A lone phenylalanine stood out among the helical residues of the binding site, which also took in the N-terminal loop of the target, 4a-hydroxytetrahydrobiopterin dehydratase from Dinophyceae. The binder was an antibody Fv. All structures and outcomes below were computed, and none rests on a binding measurement.

Target sequence: MASSALRRLSGVEVSKAMGKLSPQWRLSSDSSECIHRTFQFRDFIGAFGFMSRVALVAEKADHHPNWSNVYSTVEVKLWTHDAGGLTDKDFSLASAMDKAAADTGLADGTS

Starting Fv: VH: QVQLVQSGAEVKKPGASVKVSCKASGYTFTDYALNWMRQAPGQGLEWMGWITPWLDIATYADKFQGRVTFTLDTSISTAYMELSRLRSDDTAVYYCARARNPFFTAPALDIWGQGTLVTVSS VL: DVVMTQSPLSLPVTLGQPASISCRSSQSLVNSKGISYLHWYLQKPGQSPQLLIYEASNRASGVPDRFSGSGSGTDFTLKISRVEAEDVGVYYCMQTKRLPLTFGQGTKLEIK

In silico complex, binder last:
Amino acid sequence: MASSALRRLSGVEVSKAMGKLSPQWRLSSDSSECIHRTFQFRDFIGAFGFMSRVALVAEKADHHPNWSNVYSTVEVKLWTHDAGGLTDKDFSLASAMDKAAADTGLADGTS
Amino acid sequence: QVQLVQSGAEVKKPGASVKVSCKASGYTFTDYALNWMRQAPGQGLEWMGWITPWLDIATYADKFQGRVTFTLDTSISTAYMELSRLRSDDTAVYYCARARNPFFTAPALDIWGQGTLVTVSS
Amino acid sequence: DVVMTQSPLSLPVTLGQPASISCRSSQSLVNSKGISYLHWYLQKPGQSPQLLIYEASNRASGVPDRFSGSGSGTDFTLKISRVEAEDVGVYYCMQTKRLPLTFGQGTKLEIK
Repeated sequence: MASSALRRLSGVEVSKAMGKLSPQWRLSSDSSECIHRTFQFRDFIGAFGFMSRVALVAEKADHHPNWSNVYSTVEVKLWTHDAGGLTDKDFSLASAMDKAAADTGLADGTS
Repeated sequence: QVQLVQSGAEVKKPGASVKVSCKASGYTFTDYALNWMRQAPGQGLEWMGWITPWLDIATYADKFQGRVTFTLDTSISTAYMELSRLRSDDTAVYYCARARNPFFTAPALDIWGQGTLVTVSS
Repeated sequence: DVVMTQSPLSLPVTLGQPASISCRSSQSLVNSKGISYLHWYLQKPGQSPQLLIYEASNRASGVPDRFSGSGSGTDFTLKISRVEAEDVGVYYCMQTKRLPLTFGQGTKLEIK
């Protein structure tokens, strides 16, 4: 294992954690368990600023999103490869993303 | 000032339960994990588990699974640890401590409560 | 479980002299980026533990620079360059790489 302590979450724990996130997060039913969300920003600098803030958190957590950016849009998918599903790390990074978007004021009221 | 203030000492009989509180102040309670440890008299530290307020999910050391419950009251920035079916070897000082980084579960513990002595005797 | 072994368990030191405490883990604590999930705490008499060093070598806020940590993987050292009276207490290493989180047994530092 390359990251800090891991525990794969149960289905009940996943449901509980989903309820703590923005309602725009979705649980995938089509593949290995993952969560995903699309973030909309006013412009590119908003999207890139968001990604830059999140990158710092992700690097300290040693847990990185699968994501893409086109102009003002950032698409995000999270799962824990070594656990074969969802862990605290996935939901913790998602929580940090929701906070980063809200703190900037760039993601929220325009989407 | 960042701090964790725990409830006072307790004396319990074997078979009872105890609930220790840990009140946080000076930081955003819901962004940082809280860990629980205990220290028997004259002994070292033992990790009991953690709880993430942003997820309201607890992780317990296997030794305590089934006997310990971590809960939160986010409206008053307070965490609770309840240990049931107490035995004399549960006599210890119980500590809560904050994870150093927001939204991490396992970084170093930078702020510790003052400790709560729980004595289990017949 | 990851077993953390400290040595010595008792460390009498003369004021102003250096001190060194060893911590060894039964499994590697380093990740692919070279970060070791090993931390040091001091518990002064009658007090709760306080963080000294995080991730093997980083001093926590407010910790004097006479404290330093080194090591990676499985072998770690805490050094005090010049022991002061306020350094008395029990020193613990802790690993946060794997569940359950585990502490060393403690090293009691006393002034001779």

Binder residues are marked HC (heavy chain) or LC (light chain) and numbered sequentially along each chain. Each mutant was built on the running best and compared with it.

## HC Trp54Lys/LC Leu99Tyr

The double mutant HC Trp54Lys/LC Leu99Tyr greatly underperformed the starting design in silico. In CDR-H2, HC Trp54 had hydrogen-bonded to target Ser92 and lain against Ser92 and Ser95, while LC Leu99 in CDR-L3 had rested on target Ala5. The mutant could not be placed reliably, and neither substitution could be blamed alone.

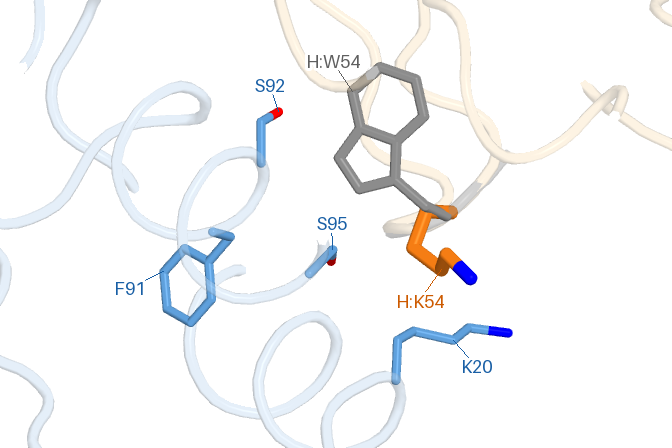
HC Trp54Lys is shown with target Lys20, Phe91, Ser92 and Ser95 (old side chain gray, new orange, target blue). Here and below, any dashes link polar atoms that lie close in one sampled model; the discussion ignores those that don't recur across predictions.

## HC Leu55His

HC Leu55His came out far behind in the prediction. This CDR-H2 leucine had nestled against target Ala17, Asp88 and Phe91, and histidine gave no dependable binding mode. A polar ring probably suited the nonpolar alanine and phenylalanine side chains poorly.

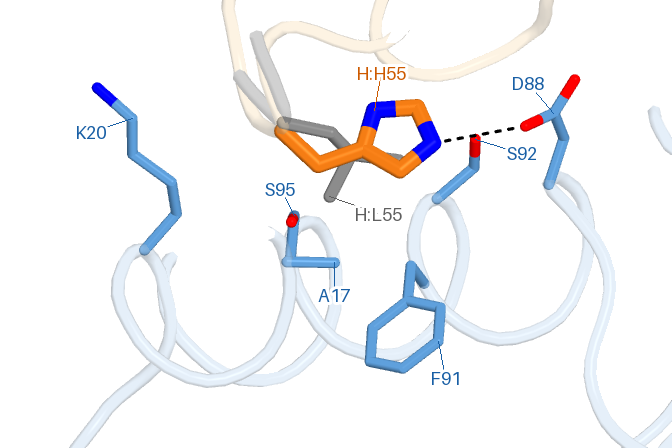
HC Leu55His is shown with target Ala17, Lys20, Asp88 and Phe91.

## HC Ala58Gln

With HC Ala58Gln, the prediction was essentially unchanged, and alanine was kept. Both residues hydrogen-bonded to target Arg7 through the CDR-H2 backbone, which may explain why the side chain mattered little. Elsewhere, HC Ile57 gained contact with target Leu9, while HC Trp54 lost target Ser95 and LC Lys97 lost its hydrogen bond to target Ser3.

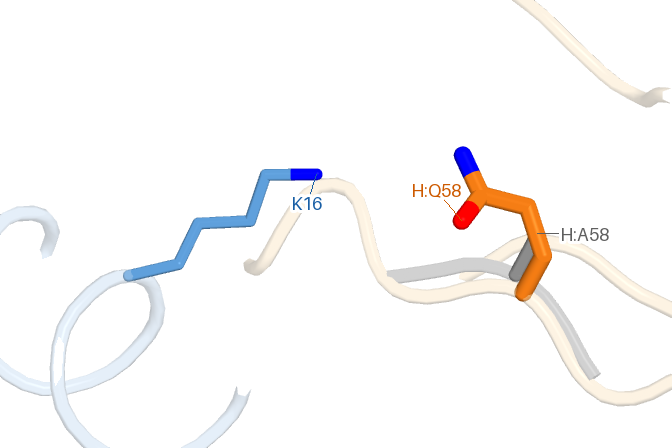
HC Ala58Gln appears beside target Lys16.

## LC Leu99Val

LC Leu99Val underperformed by a wide margin in silico. Leucine had leaned on target Ala5, whereas valine yielded no trustworthy complex. Valine is also hydrophobic but shorter and branched nearer the backbone, so shape appeared to matter here.

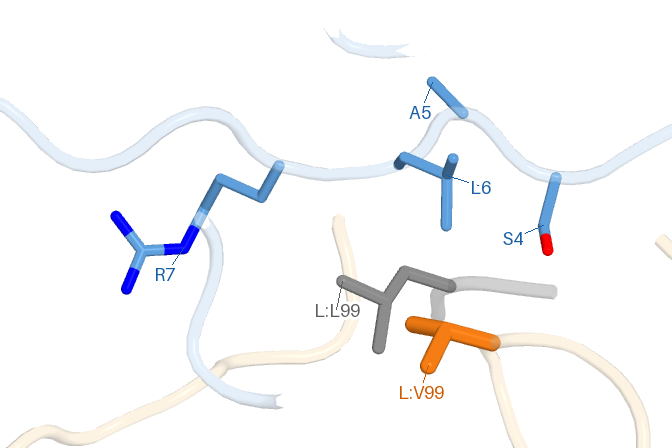
LC Leu99Val is shown with target Ser4, Ala5, Leu6 and Arg7.

## HC Thr52Val

HC Thr52Val came out ahead in the prediction and became the running best. This CDR-H2 threonine had made no persistent target contact, and valine, with a methyl in place of the hydroxyl, only grazed target Asp88.

The benefit may have been indirect. LC Lys33 gained a salt bridge with target Glu59, HC Ile57 met target Leu9, and LC Leu99 met target Ser4. In exchange, HC Trp54 left target Ser95, and HC Phe103 left target Ala96 and Lys99.

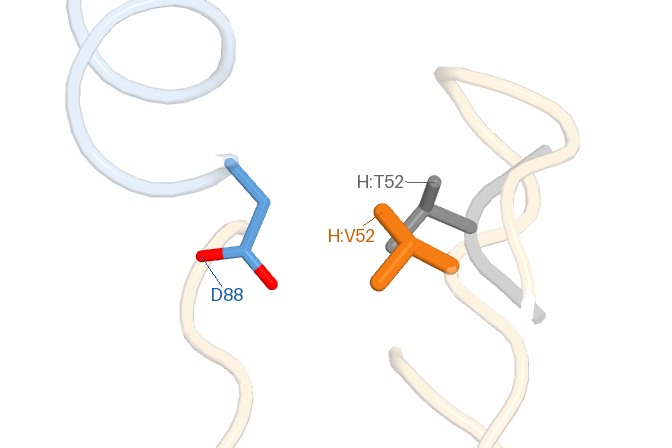
HC Thr52Val appears beside target Asp88.

## HC Thr59Val/LC Arg98Gly

Combining HC Thr59Val/LC Arg98Gly put the design far behind in the prediction. HC Thr59 had hydrogen-bonded to target Arg7, and LC Arg98 had lain against target Ser4. No reliable complex emerged. Valine lacks a hydrogen-bonding side chain and glycine could have loosened CDR-L3, but their effects were not separated.

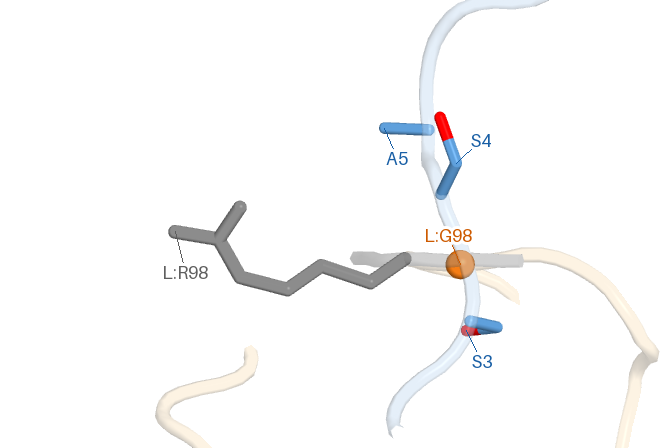
LC Arg98Gly is shown with target Ser3, Ser4 and Ala5.

## LC Leu99Val on the HC Val52 background

Repeated on the running best, LC Leu99Val again underperformed heavily in silico. Here leucine had contacted target Ser4 and Ala5, with a main-chain hydrogen bond to Ser4. Valine left the binding mode unresolved, as it had before.

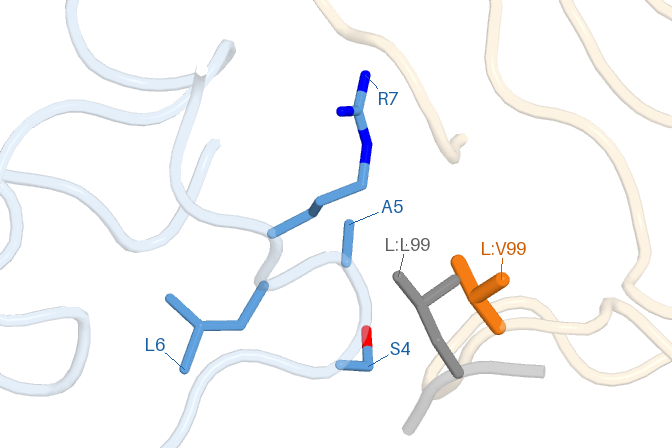
LC Leu99Val appears alongside target Ser4 through Arg7.

## HC Trp50Met/Asn101Trp

The prediction placed HC Trp50Met/Asn101Trp far behind. HC Trp50 in CDR-H2 had only brushed target Ala5 and Asp88, as had HC Asn101 in CDR-H3 with target Lys60. These light contacts did not explain why the mutant lacked a credible placement, although the changes in bulk may have disturbed the loops.

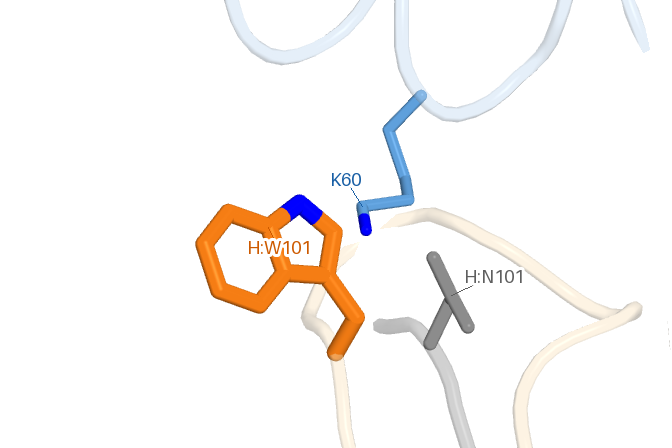
HC Asn101Trp appears beside target Lys60.

## LC Arg98Phe

LC Arg98Phe underperformed the running best in silico. The arginine's packing against target Ser4 gave way to a glancing contact with target Ala5. A rigid ring may have followed this loop less well than a long, flexible side chain.

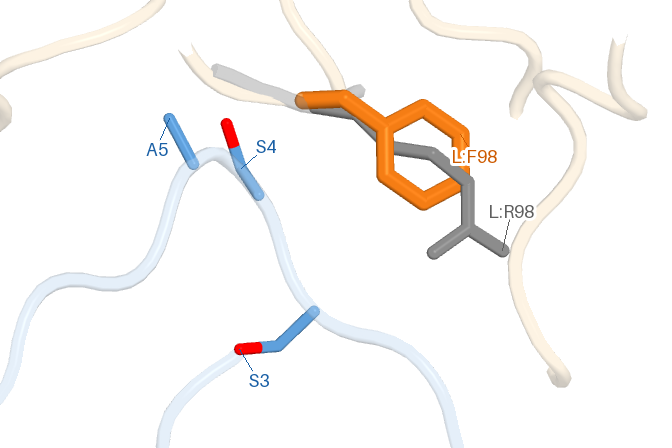
LC Arg98Phe is shown with target Ser3, Ser4 and Ala5.

## HC Thr59Asn/LC Leu99His

HC Thr59Asn/LC Leu99His came out far behind in the prediction. The substitutions replaced the threonine bonded to target Arg7 and the leucine lying along target Ser4 and Ala5, and new contacts could not be assigned with confidence. Because LC Leu99 was already sensitive alone, the result said little about HC Thr59.

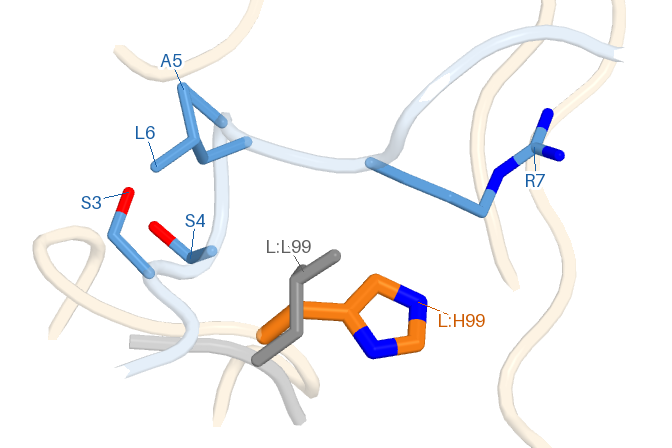
LC Leu99His appears alongside target Ser3 through Arg7.

## LC Leu99Phe

In silico, LC Leu99Phe greatly underperformed. No convincing arrangement replaced the leucine's fit against target Ser4 and Ala5. Since a larger hydrophobic residue fared poorly, as the smaller valine had, hydrophobicity alone seemed insufficient.

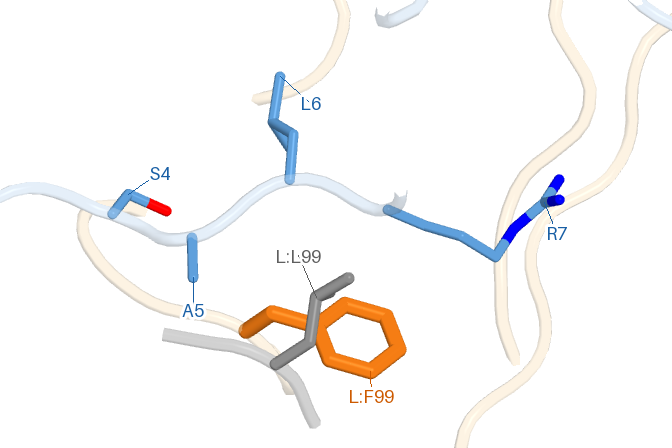
LC Leu99Phe is shown with target Ser4, Ala5, Leu6 and Arg7.

## LC Leu99Ser

LC Leu99Ser also fell far behind in the prediction, with no well-defined complex. Small, polar serine presumably could not reproduce the packing against target Ser4 and Ala5. Together, the substitutions at this position suggested a need for the particular size and shape of leucine.

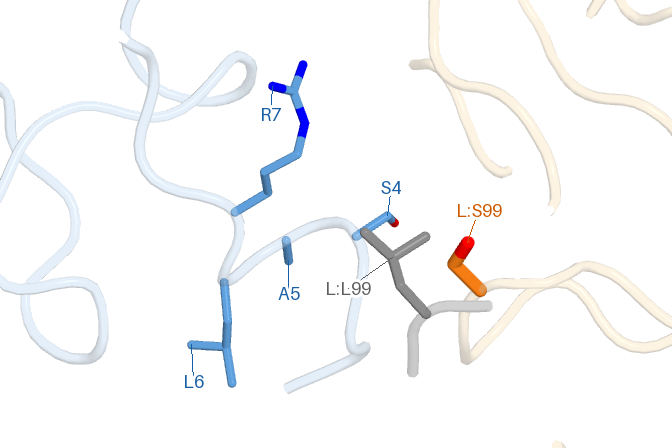
LC Leu99Ser appears alongside target Ser4 through Arg7.

## HC Pro53Val/LC Lys97Phe

The double mutant HC Pro53Val/LC Lys97Phe outperformed the running best in silico, and both substitutions were carried forward. LC Lys97 in CDR-L3 had by then only skimmed target Ala5. Phenylalanine lay across target Ala2, Ser3 and Ser4, and its backbone hydrogen-bonded to that of Ala5. A flat ring plausibly suited this run of small residues.

HC position 53 had no lasting target contact before or after, but neighboring HC Val52 settled against target Asp88. LC Leu99 lost its packing with target Ser4. Either substitution, or both, could have produced the gain.

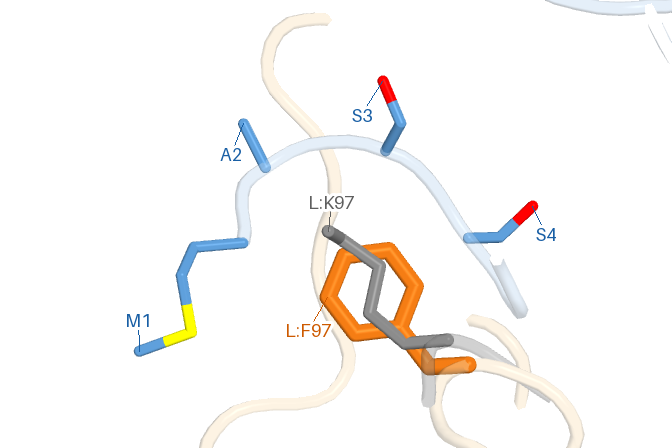
LC Lys97Phe is shown with target Met1, Ala2, Ser3 and Ser4.

## HC Phe103Ile

HC Phe103Ile came out ahead in the prediction and was retained in the running best. This CDR-H3 phenylalanine had made only marginal contact with target Ser92, whereas isoleucine sat against target Ala61, a natural partner for an aliphatic side chain. HC Trp54 also traded its hydrogen bond to target Ser92 for a backbone hydrogen bond to target Lys20 and packing against Lys20 and Phe91. The smaller residue may have let the heavy chain seat better on the helices.

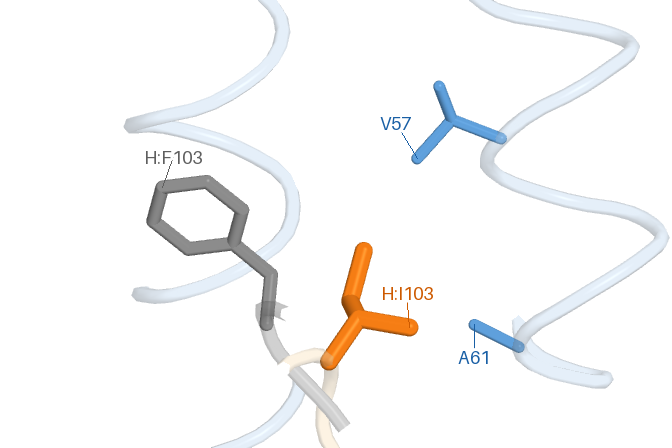
HC Phe103Ile is shown with target Val57 and Ala61.

## LC Phe97His

LC Phe97His ran about level in the prediction, so phenylalanine stayed. Histidine preserved the main-chain hydrogen bond with target Ala5 but lost the packing along Ala2, Ser3 and Ser4. That packing therefore seemed dispensable, and the backbone pairing may have mattered more.

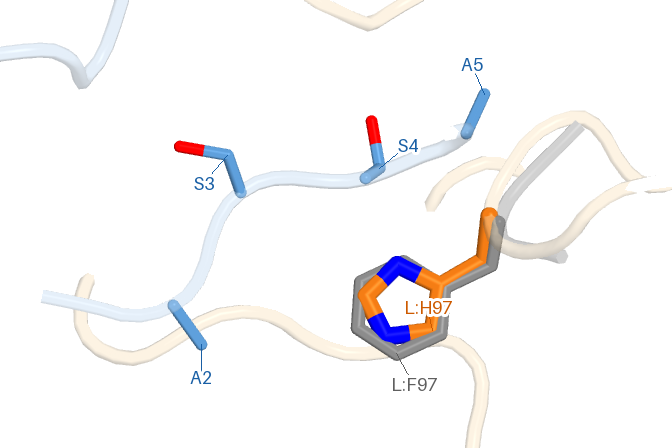
LC Phe97His appears alongside target Ala2 through Ala5.

## HC Trp50Ile

HC Trp50Ile underperformed in silico and was not kept. In the running best, tryptophan rested against target Ala5. Isoleucine made no consistent target contact, and HC Val52 lost its packing with target Asp88. The large indole probably supplied reach and supported the neighboring part of CDR-H2.

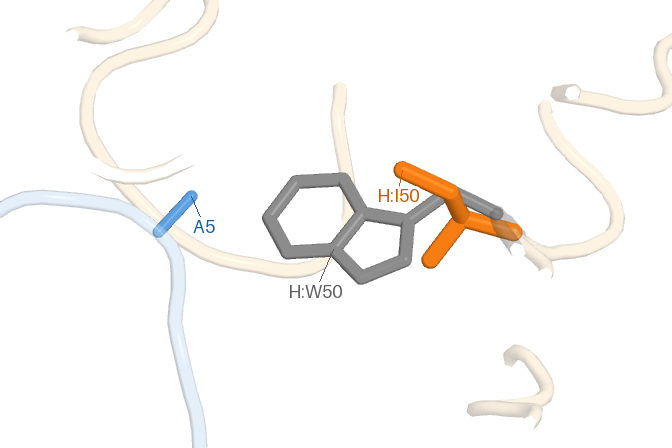
HC Trp50Ile appears beside target Ala5.

## Final design and target preferences

The best design overall carried HC Thr52Val/Pro53Val/Phe103Ile and LC Lys97Phe. It came out far ahead of the start in the prediction, with a confidently modelled interface.

Final Fv: VH: QVQLVQSGAEVKKPGASVKVSCKASGYTFTDYALNWMRQAPGQGLEWMGWIVVWLDIATYADKFQGRVTFTLDTSISTAYMELSRLRSDDTAVYYCARARNPIFTAPALDIWGQGTLVTVSS VL: DVVMTQSPLSLPVTLGQPASISCRSSQSLVNSKGISYLHWYLQKPGQSPQLLIYEASNRASGVPDRFSGSGSGTDFTLKISRVEAEDVGVYYCMQTFRLPLTFGQGTKLEIK

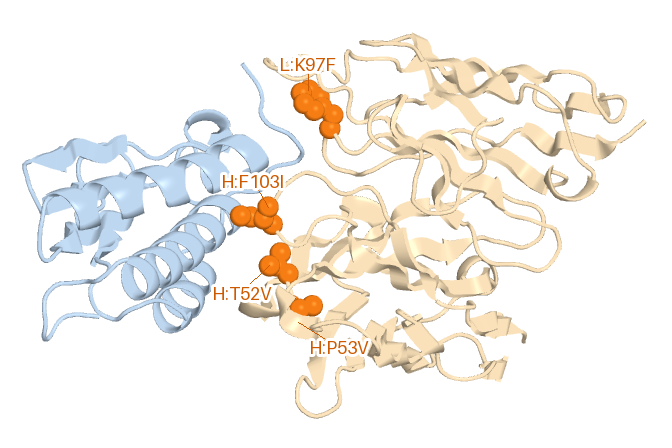
The final complex is shown with the target pale blue, the binder pale orange and side chains that differ from the start as orange spheres.

On the target's helices, the predictions favored nonpolar side chains: HC Leu55 against Ala17 and Phe91, HC Val52 beside Asp88, and HC Ile103 on Ala61. HC Trp54 and HC Phe104 added aromatic packing, while salt bridges joined HC Asp56 to target Lys16 and LC Lys33 to target Glu59 and Asp62, although none of these binder residues was varied alone.

Along the target's N-terminal loop, the predictions favored leucine at LC 99, tryptophan at HC 50, arginine at LC 98, and phenylalanine or histidine at LC 97, paired through its backbone with target Ala5. Target Arg7 was held by HC Thr59 and the backbone of HC 58, where alanine and glutamine served about equally. The predictions disfavored phenylalanine at LC 98 and isoleucine at HC 50 and, far more strongly, histidine at HC 55 and every tested replacement of LC Leu99.